# Reshaping a minibinder for a TIGR04076 family protein

The target, a TIGR04076 family protein: MAEVKGIGYRVVGTIKSVKGHCNAGHKVGQQLELSGHNTAGMCGFFYHDAFPYILMLQFGGGFPVEWGGPEVVELECMDRTNVVKIELKRIKD

The starting minibinder, 86 residues long: NPAPRMEGYVLVEVEGLIMLVSLLRHGDEDYILVVARGDDISEDEVLRLARRIVREYFGLDVEILEKVMVKEEEDFFPGLFRVRVN

Modelled complex:
Amino acid sequence: MAEVKGIGYRVVGTIKSVKGHCNAGHKVGQQLELSGHNTAGMCGFFYHDAFPYILMLQFGGGFPVEWGGPEVVELECMDRTNVVKIELKRIKD
Amino acid sequence: NPAPRMEGYVLVEVEGLIMLVSLLRHGDEDYILVVARGDDISEDEVLRLARRIVREYFGLDVEILEKVMVKEEEDFFPGLFRVRVN
């Protein structure tokens, strides 16, 4: 199978905290290589909510420094009981 | 310190562009996040289309208050704009 070449920049998500128990099995320190083409096994609910931020970073955009940017953003999943926090970071090469 | 909150987004094809348009909030401020892909992308066209998309899909009018971040790439337009929702 031919290798699919990525477009844009690499984005790595790192699980920073889990308040309770993540139903998708995410654990602190887990790293996920994310893109518009790769869910990397991320929780489907969280990936859906994170998708705009993943694409923003993948395609060279960014976020205000006041949010932790420019190449980084931290997100919380929508599970209000078992809150998972992920740091999305663009990797420059 | 607080995470941004995504209010919703759409991914659509419009006038030859593939556009993701998201409404999001950080603190007490509203933003639109736009990622457009296509040929001959201009900021004016992207913003025109983004406001139309927000009206059509979210039922809201937005006024651009600030261009927070725009990074023009060859085939991509990622942008973040602070807005007022009317």
């Amino acid at each position: 199978m031919a290798e699919v070449k990525g477009i844009g920049y690499r984005v790595v998500g790192t699980i920073k905290s889990v308040k309770g128990h993540c139903n998708a099995g995410h654990k602190v320190g887990q790293q996920l290589e994310l893109s518009g083409h790769n869910t990397a096994g991320m929780c489907g609910f969280f990936y859906h909510d994170a998708f705009p931020y993943i694409l923003m970073l993948q395609f060279g955009g960014g976020f205000p420094v006041e949010w932790g940017g420019p190449e980084v953003v931290e997100l919380e999943c929508m599970d209000r009981t078992n809150v998972v926090k992920i740091e999305l970071k663009r990797i420059k090469d | 310190n607080p995470a941004p909150r995504m209010e919703g987004y759409v991914l659509v094809e419009v006038e030859g562009l593939i556009m993701l348009v998201s409404l999001l909030r950080h603190g007490d401020e509203d933003y639109i996040l736009v990622v457009a892909r296509g040929d001959d992308i201009s900021e004016d066209e992207v913003l025109r289309l983004a406001r139309r998309i927000v009206r059509e899909y979210f039922g809201l009018d937005v006024e651009i208050l600030e261009k927070v971040m725009v990074k023009e790439e060859e085939d991509f337009f990622p942008g973040l704009f602070r807005v007022r929702v009317n």

The binder lays its strands across a largely hydrophobic helical stretch of the target, including F51, P52, Y53, L55, M56 and F59. Beside this stretch lie the target's glycine-rich loop, G60 to P64, and its W67.

Each round makes one or two changes to the template, the best binder design so far. All structures and outcomes here are model predictions, and none has been tested in the laboratory.

## Round 1: A3K+G79R

Binder A3 rests against target L75, while binder G79 grazes target M56. The variant is annotated as affinity-preserving in the prediction, so the template stays. K3 forms a salt bridge with target E74 but sits near the target's positive K85, so attraction and repulsion may cancel. R79 remains peripheral.

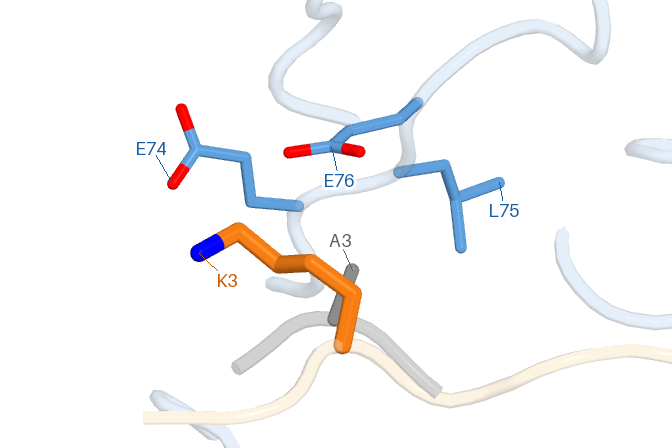
A3K, with the old side chain in gray, the new one in orange and target E74, L75 and E76 in blue. These views use one predicted model apiece and draw its polar contacts as dashes; the description keeps to bonds found in a majority of the models.

## Round 2: L33F+M69I

On neighbouring binder strands, L33 touches target P52 and M56, and M69 touches target G62. The prediction flags a possible affinity loss, and the pair is dropped. F33 adds target Y53 and I69 adds target F63, so the contacts do not explain the loss.

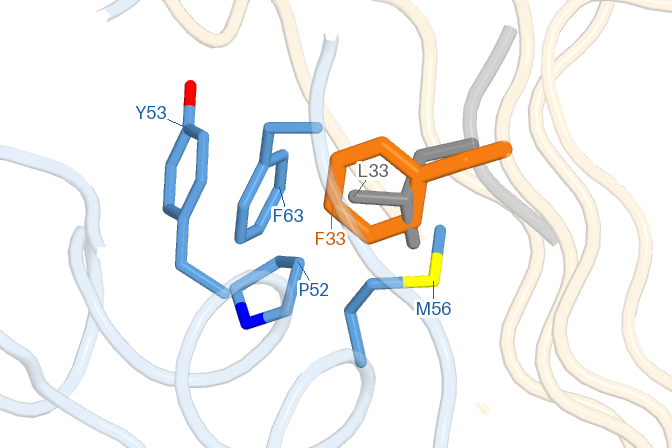
L33F beside target P52, Y53, M56 and F63.

## Round 3: K71N

K71, in a binder loop, lies against target G60. Set against the template, the variant is predicted to bind tighter, and K71N is carried forward. N71 hydrogen-bonds to the backbone of G60. Glycine leaves its backbone accessible, which probably suits a short amide better than a long, flexible lysine.

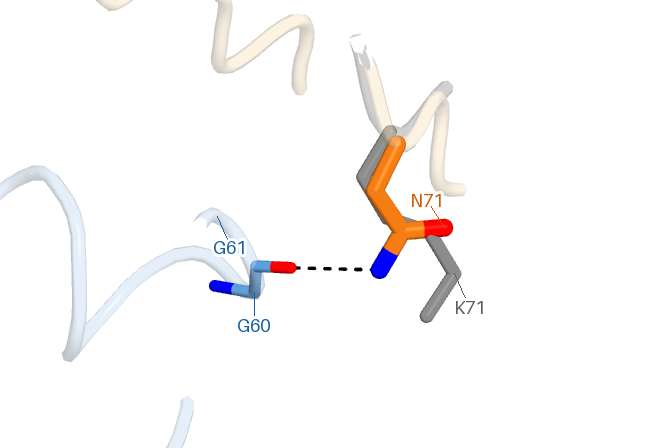
K71N beside target G60 and G61.

## Round 4: Y9D+M69L

Y9, on the binder's first strand, hydrogen-bonds to the target's H48 backbone and covers its F51 and P52. Binder M69 meets target G62. Predicted binding goes down, so neither change is kept. L69 retains its contact and adds target G61, but D9 loses the bond and most of the packing, making the missing ring the likelier cause.

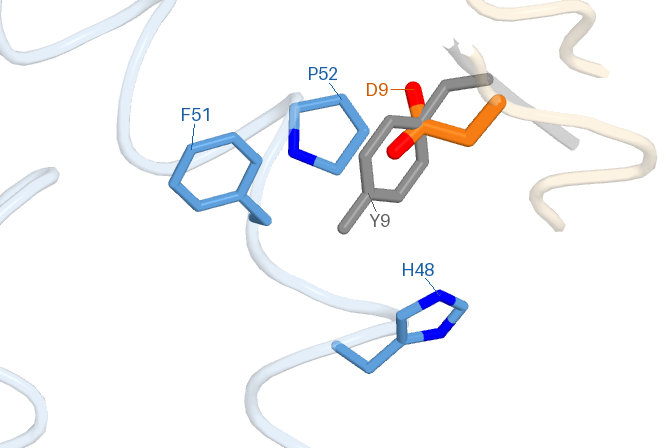
Y9D beside target H48, F51 and P52.

## Round 5: H26I+V35S

Binder H26 hydrogen-bonds to target W67, and binder V35 nestles among target L55, M56 and F59. The variant is modelled as a far worse binder than the template and is discarded. No reliable pose emerges, so its contacts are unknown. Removing a hydrogen bond and putting a hydroxyl in a greasy patch could both contribute.

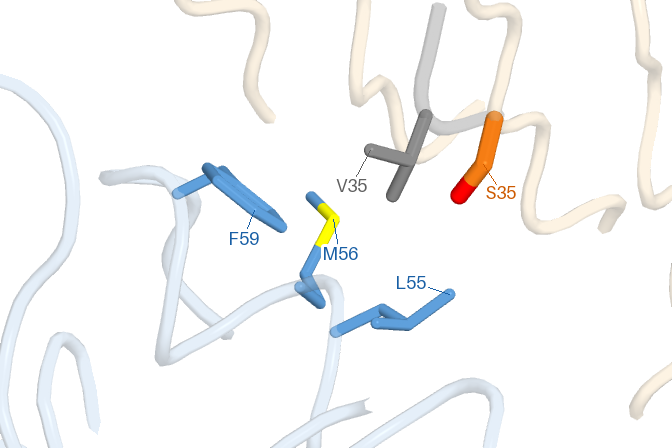
V35S with target L55, M56 and F59.

## Round 6: L33D+V35M

On the binder's third strand, L33 and V35 together cover target P52, L55, M56 and F59. The pair weakens predicted affinity and is set aside. D33 keeps only target M56, M35 keeps only target F59, and binder Y9 loses its hydrogen bond. A carboxylate is probably costly on this nonpolar surface, though methionine may also fit poorly.

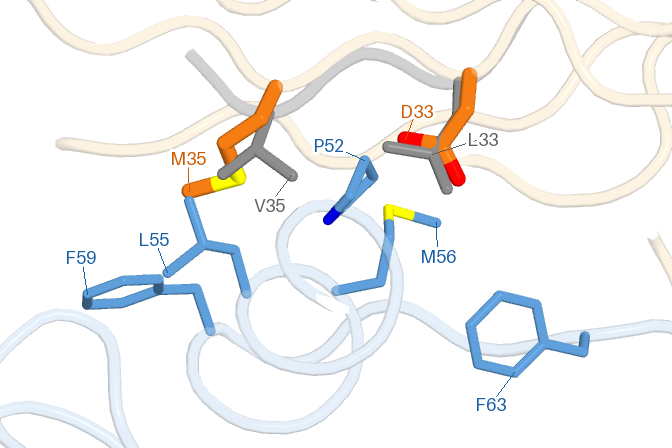
L33D+V35M beside target P52, L55, M56 and F59.

## Round 7: L20Y+F76R

Binder L20 sits on target F51, P52 and L55, and binder F76 on target I7 and F59. The prediction marks this variant as strongly affinity-lowering, so the template stands. Y20 keeps the same partners, while R76 trades target I7 for a salt bridge with target E3. Binder Y9 and L24 both lose packing, suggesting that the pair unsettles the wider interface.

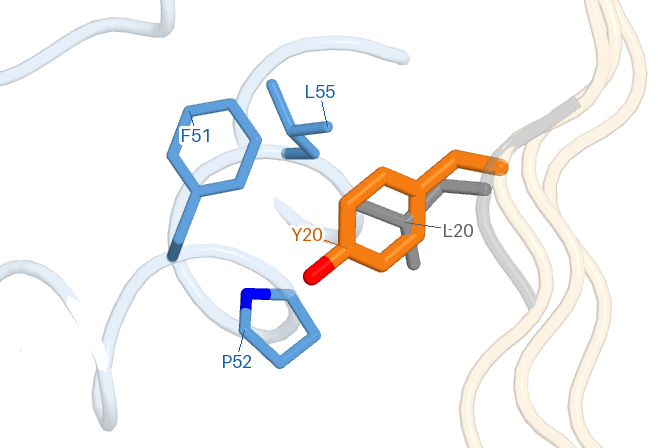
L20Y beside target F51, P52 and L55.

## Round 8: N1Y+L80F

Binder N1 hydrogen-bonds to the target's E66 backbone, and binder L80 leans on target P64 and W67. The prediction flags a possible large affinity loss, and both changes are dropped. Y1 finds no lasting partner. F80 adds target F63, but binder L20 and L24 each lose a contact. The lost bond or the added bulk could be responsible.

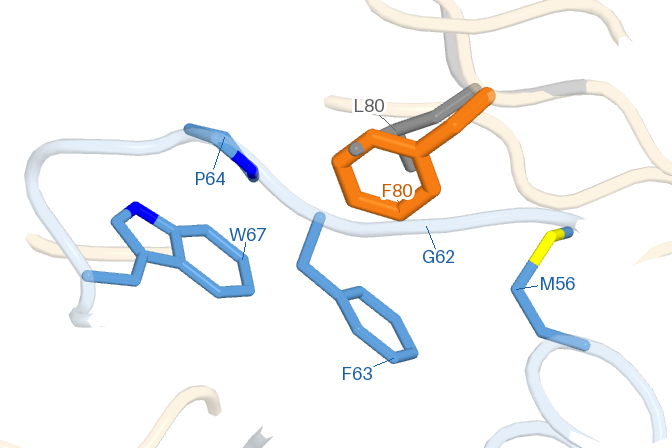
L80F beside target F63, P64 and W67.

## Round 9: R37L+F76Y

Binder R37 only brushes target I7, while binder F76 touches target I7 and F59. Compared with the template, the variant is expected to bind tighter, and both changes are adopted. L37 lies against target V4 and F59. Y76 keeps F59 and hydrogen-bonds to the backbone of target K5 and G8. Both plausibly help secure the target's N-terminal loop, though their shares cannot be separated.

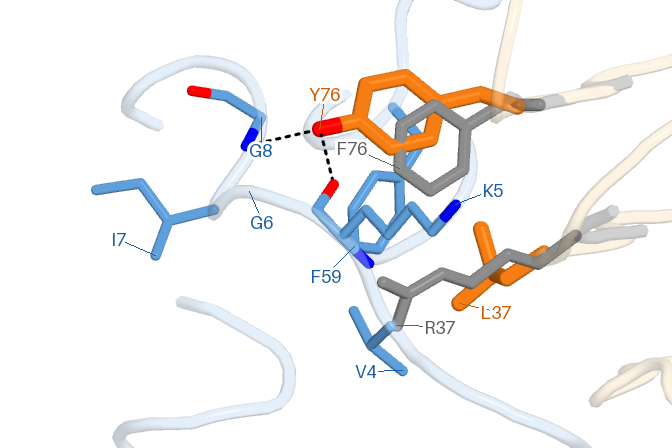
R37L+F76Y beside target V4, K5, G8 and F59.

## Round 10: V35F

Binder V35 contacts target L55, M56 and F59. Computed binding goes down, so valine stays. F35 loses target M56, and binder L11 and E13 lose contacts too. The ring is probably too large for this space.

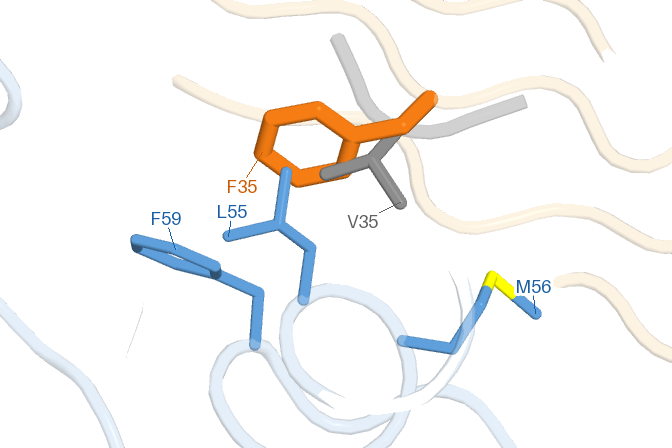
V35F beside target L55, M56 and F59.

## Round 11: L24R+L33K

Binder L24 touches target Y53 and W67, and binder L33 touches target P52, M56 and F63. The variant is predicted to be a far worse binder than the template and is rejected. It cannot be placed on the target with confidence. Burying two positive charges in the hydrophobic centre is the likely problem.

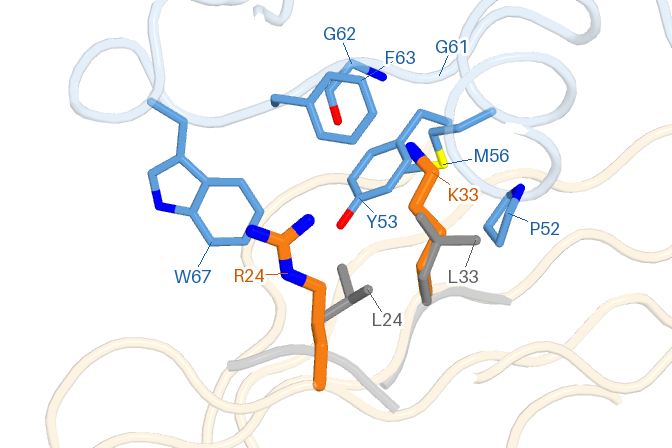
L24R+L33K laid onto the template's pose, with target P52, Y53, M56, F63 and W67.

## Round 12: L37F

Binder L37 rests on target V4 and F59. The change leaves predicted affinity as is, and leucine remains. F37 reaches the same residues, so its larger ring appears to add nothing.

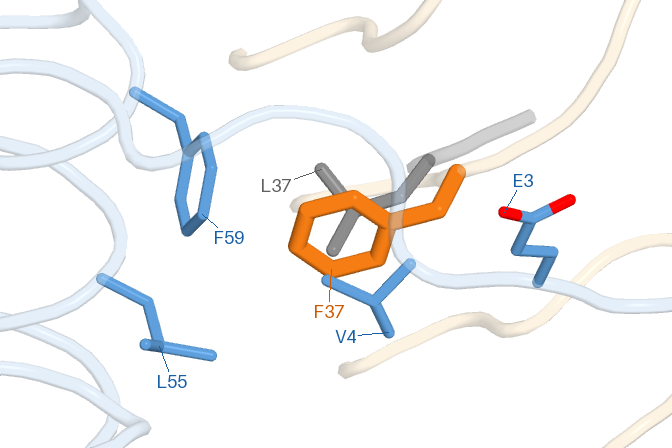
L37F beside target V4 and F59.

## Round 13: M69N+P78S

Binder M69 and P78 line the target's glycine-rich loop from G60 to G62. The prediction labels the pair affinity-preserving, and it is not adopted. N69 hydrogen-bonds to the target backbone at G62, and S78 at F59 and G61. These bonds may merely replace ones to water, or be offset by packing lost at target A2 and V73.

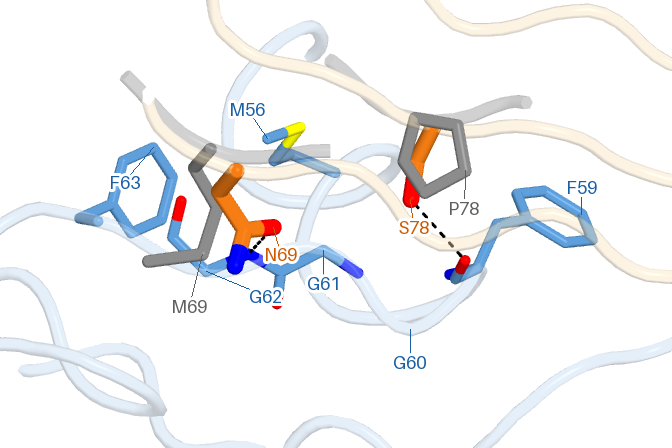
M69N+P78S beside target F59, G60, G61 and G62.

## Round 14: M6L+H26Y

Binder M6 touches target D49 and Y53, and binder H26 hydrogen-bonds to target W67. The pair is flagged as possibly neutral for predicted affinity, so the template holds. L6 exchanges target Y53 for P52. Y26 still touches target W67 but bonds to the target's E66 backbone instead. These look like even trades.

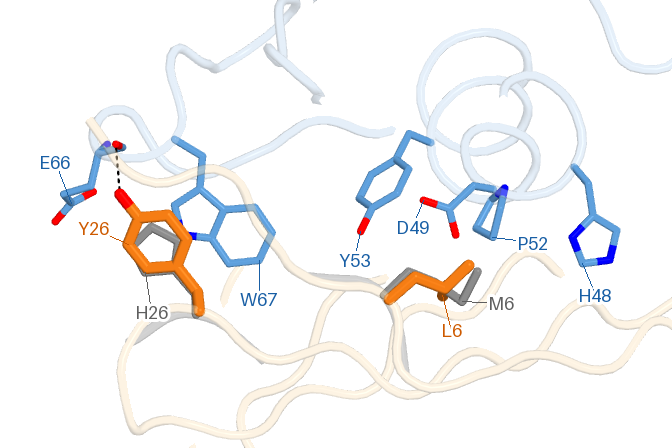
M6L+H26Y beside target D49, P52, Y53, E66 and W67.

## Round 15: A3L+Y9W

Binder A3 now hardly reaches target E74, while binder Y9 engages target H48, F51 and P52. Against the template, the variant is computed to bind tighter, and both changes go forward. L3 spreads along target E74, L75 and E76. W9 keeps tyrosine's partners and the backbone bond to H48. Added nonpolar surface at either position could explain the gain.

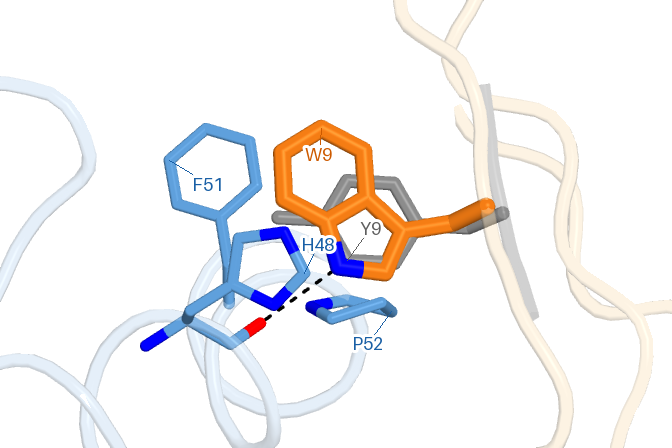
Y9W beside target H48, F51 and P52.

## Round 16: M69Q

Binder M69 lies against target G62. Predicted binding stays put, as does the template. Q69 makes the same contact, suggesting that this position tolerates a polar side chain.

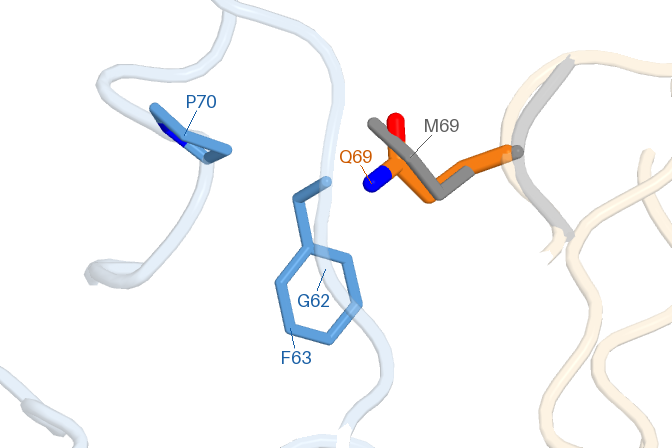
M69Q beside target G62, F63 and P70.

## Round 17: D39W+E73T

In the binder's loops, D39 forms a salt bridge with target K5, and E73 skims target Y9 and G60. The variant is modelled as an equally good binder, and the template is retained. Neither new residue holds a steady contact, so the salt bridge may be worth little.

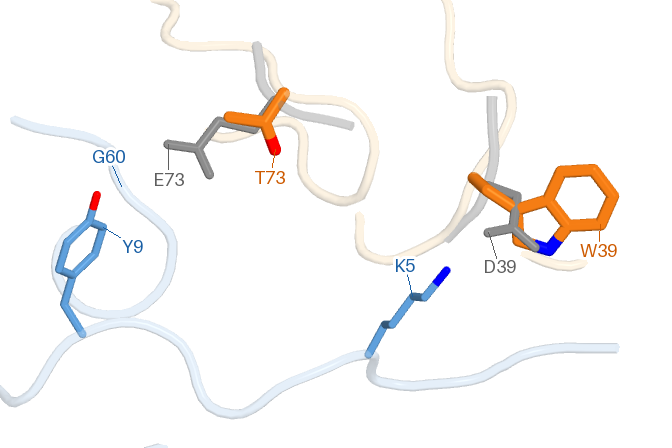
D39W+E73T with target K5, Y9 and G60.

## Round 18: L33E+Y76F

Binder L33 covers target P52, M56 and F63, and binder Y76 hydrogen-bonds to the target's K5 backbone. The pair weakens computed affinity and is left behind. E33 loses target F63 and brings charge into a nonpolar patch, while F76 keeps target F59 but loses the bond. Either could account for the decline.

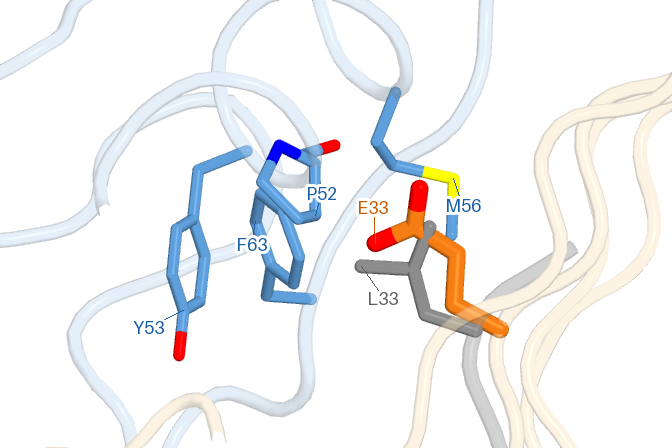
L33E beside target P52, Y53, M56 and F63.

## Round 19: L20V+D75W

Binder L20 contacts target F51, P52 and L55, and binder D75 touches target K5. The variant is annotated as preserving predicted affinity, so the template is unchanged. V20 gives up target F51, and W75 still meets K5. A smaller aliphatic residue seems tolerable at position 20, at least in this pairing.

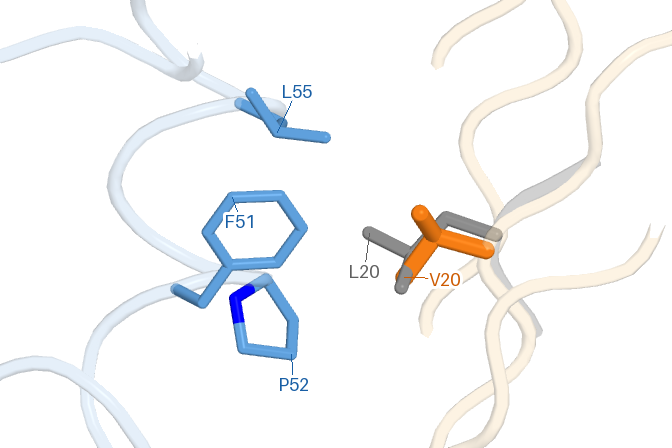
L20V beside target F51, P52 and L55.

## What this target wants from a binder

The best design carries A3L+Y9W+R37L+K71N+F76Y and is predicted to bind far better than the start, with a confidently modelled interface.

Its sequence: NPLPRMEGWVLVEVEGLIMLVSLLRHGDEDYILVVALGDDISEDEVLRLARRIVREYFGLDVEILEKVMVNEEEDYFPGLFRVRVN

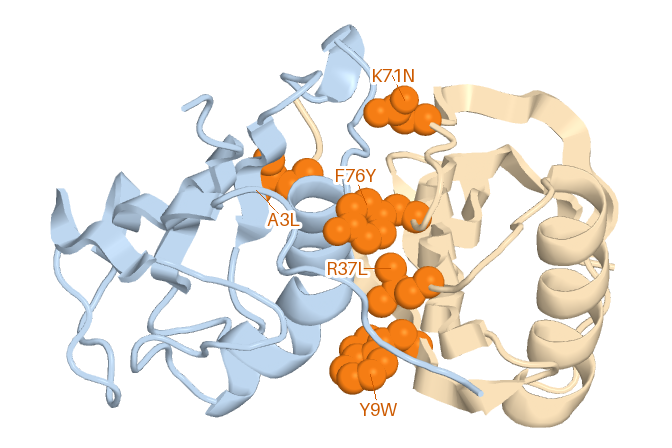
The final complex, with the target in pale blue, the binder in pale orange and the changed side chains as orange spheres.

The predictions favor an aliphatic centre, with binder L20, L24, L33 and V35 over the target's helical patch and L80 against its P64 and W67. They also favor an aromatic residue at binder position 9 that can hydrogen-bond to the target's H48 backbone.

Around that centre, the preferred design uses N71 and Y76 to bond to the target's loop backbone at G60 and K5, and leucines at binder positions 3 and 37 to extend the packing. Of the adopted changes, only K71N is tested alone. Binder positions 39, 69, 73 and 75 appear permissive.

The predictions argue against charge or extra bulk in the centre. Every variant that replaces binder L33 or V35 fares worse, as do those carrying Y9D, L20Y, L24R or L80F, although only V35F isolates the cause. A new salt bridge or hydrogen bond is no guarantee of better predicted binding, especially when existing packing is lost along the way.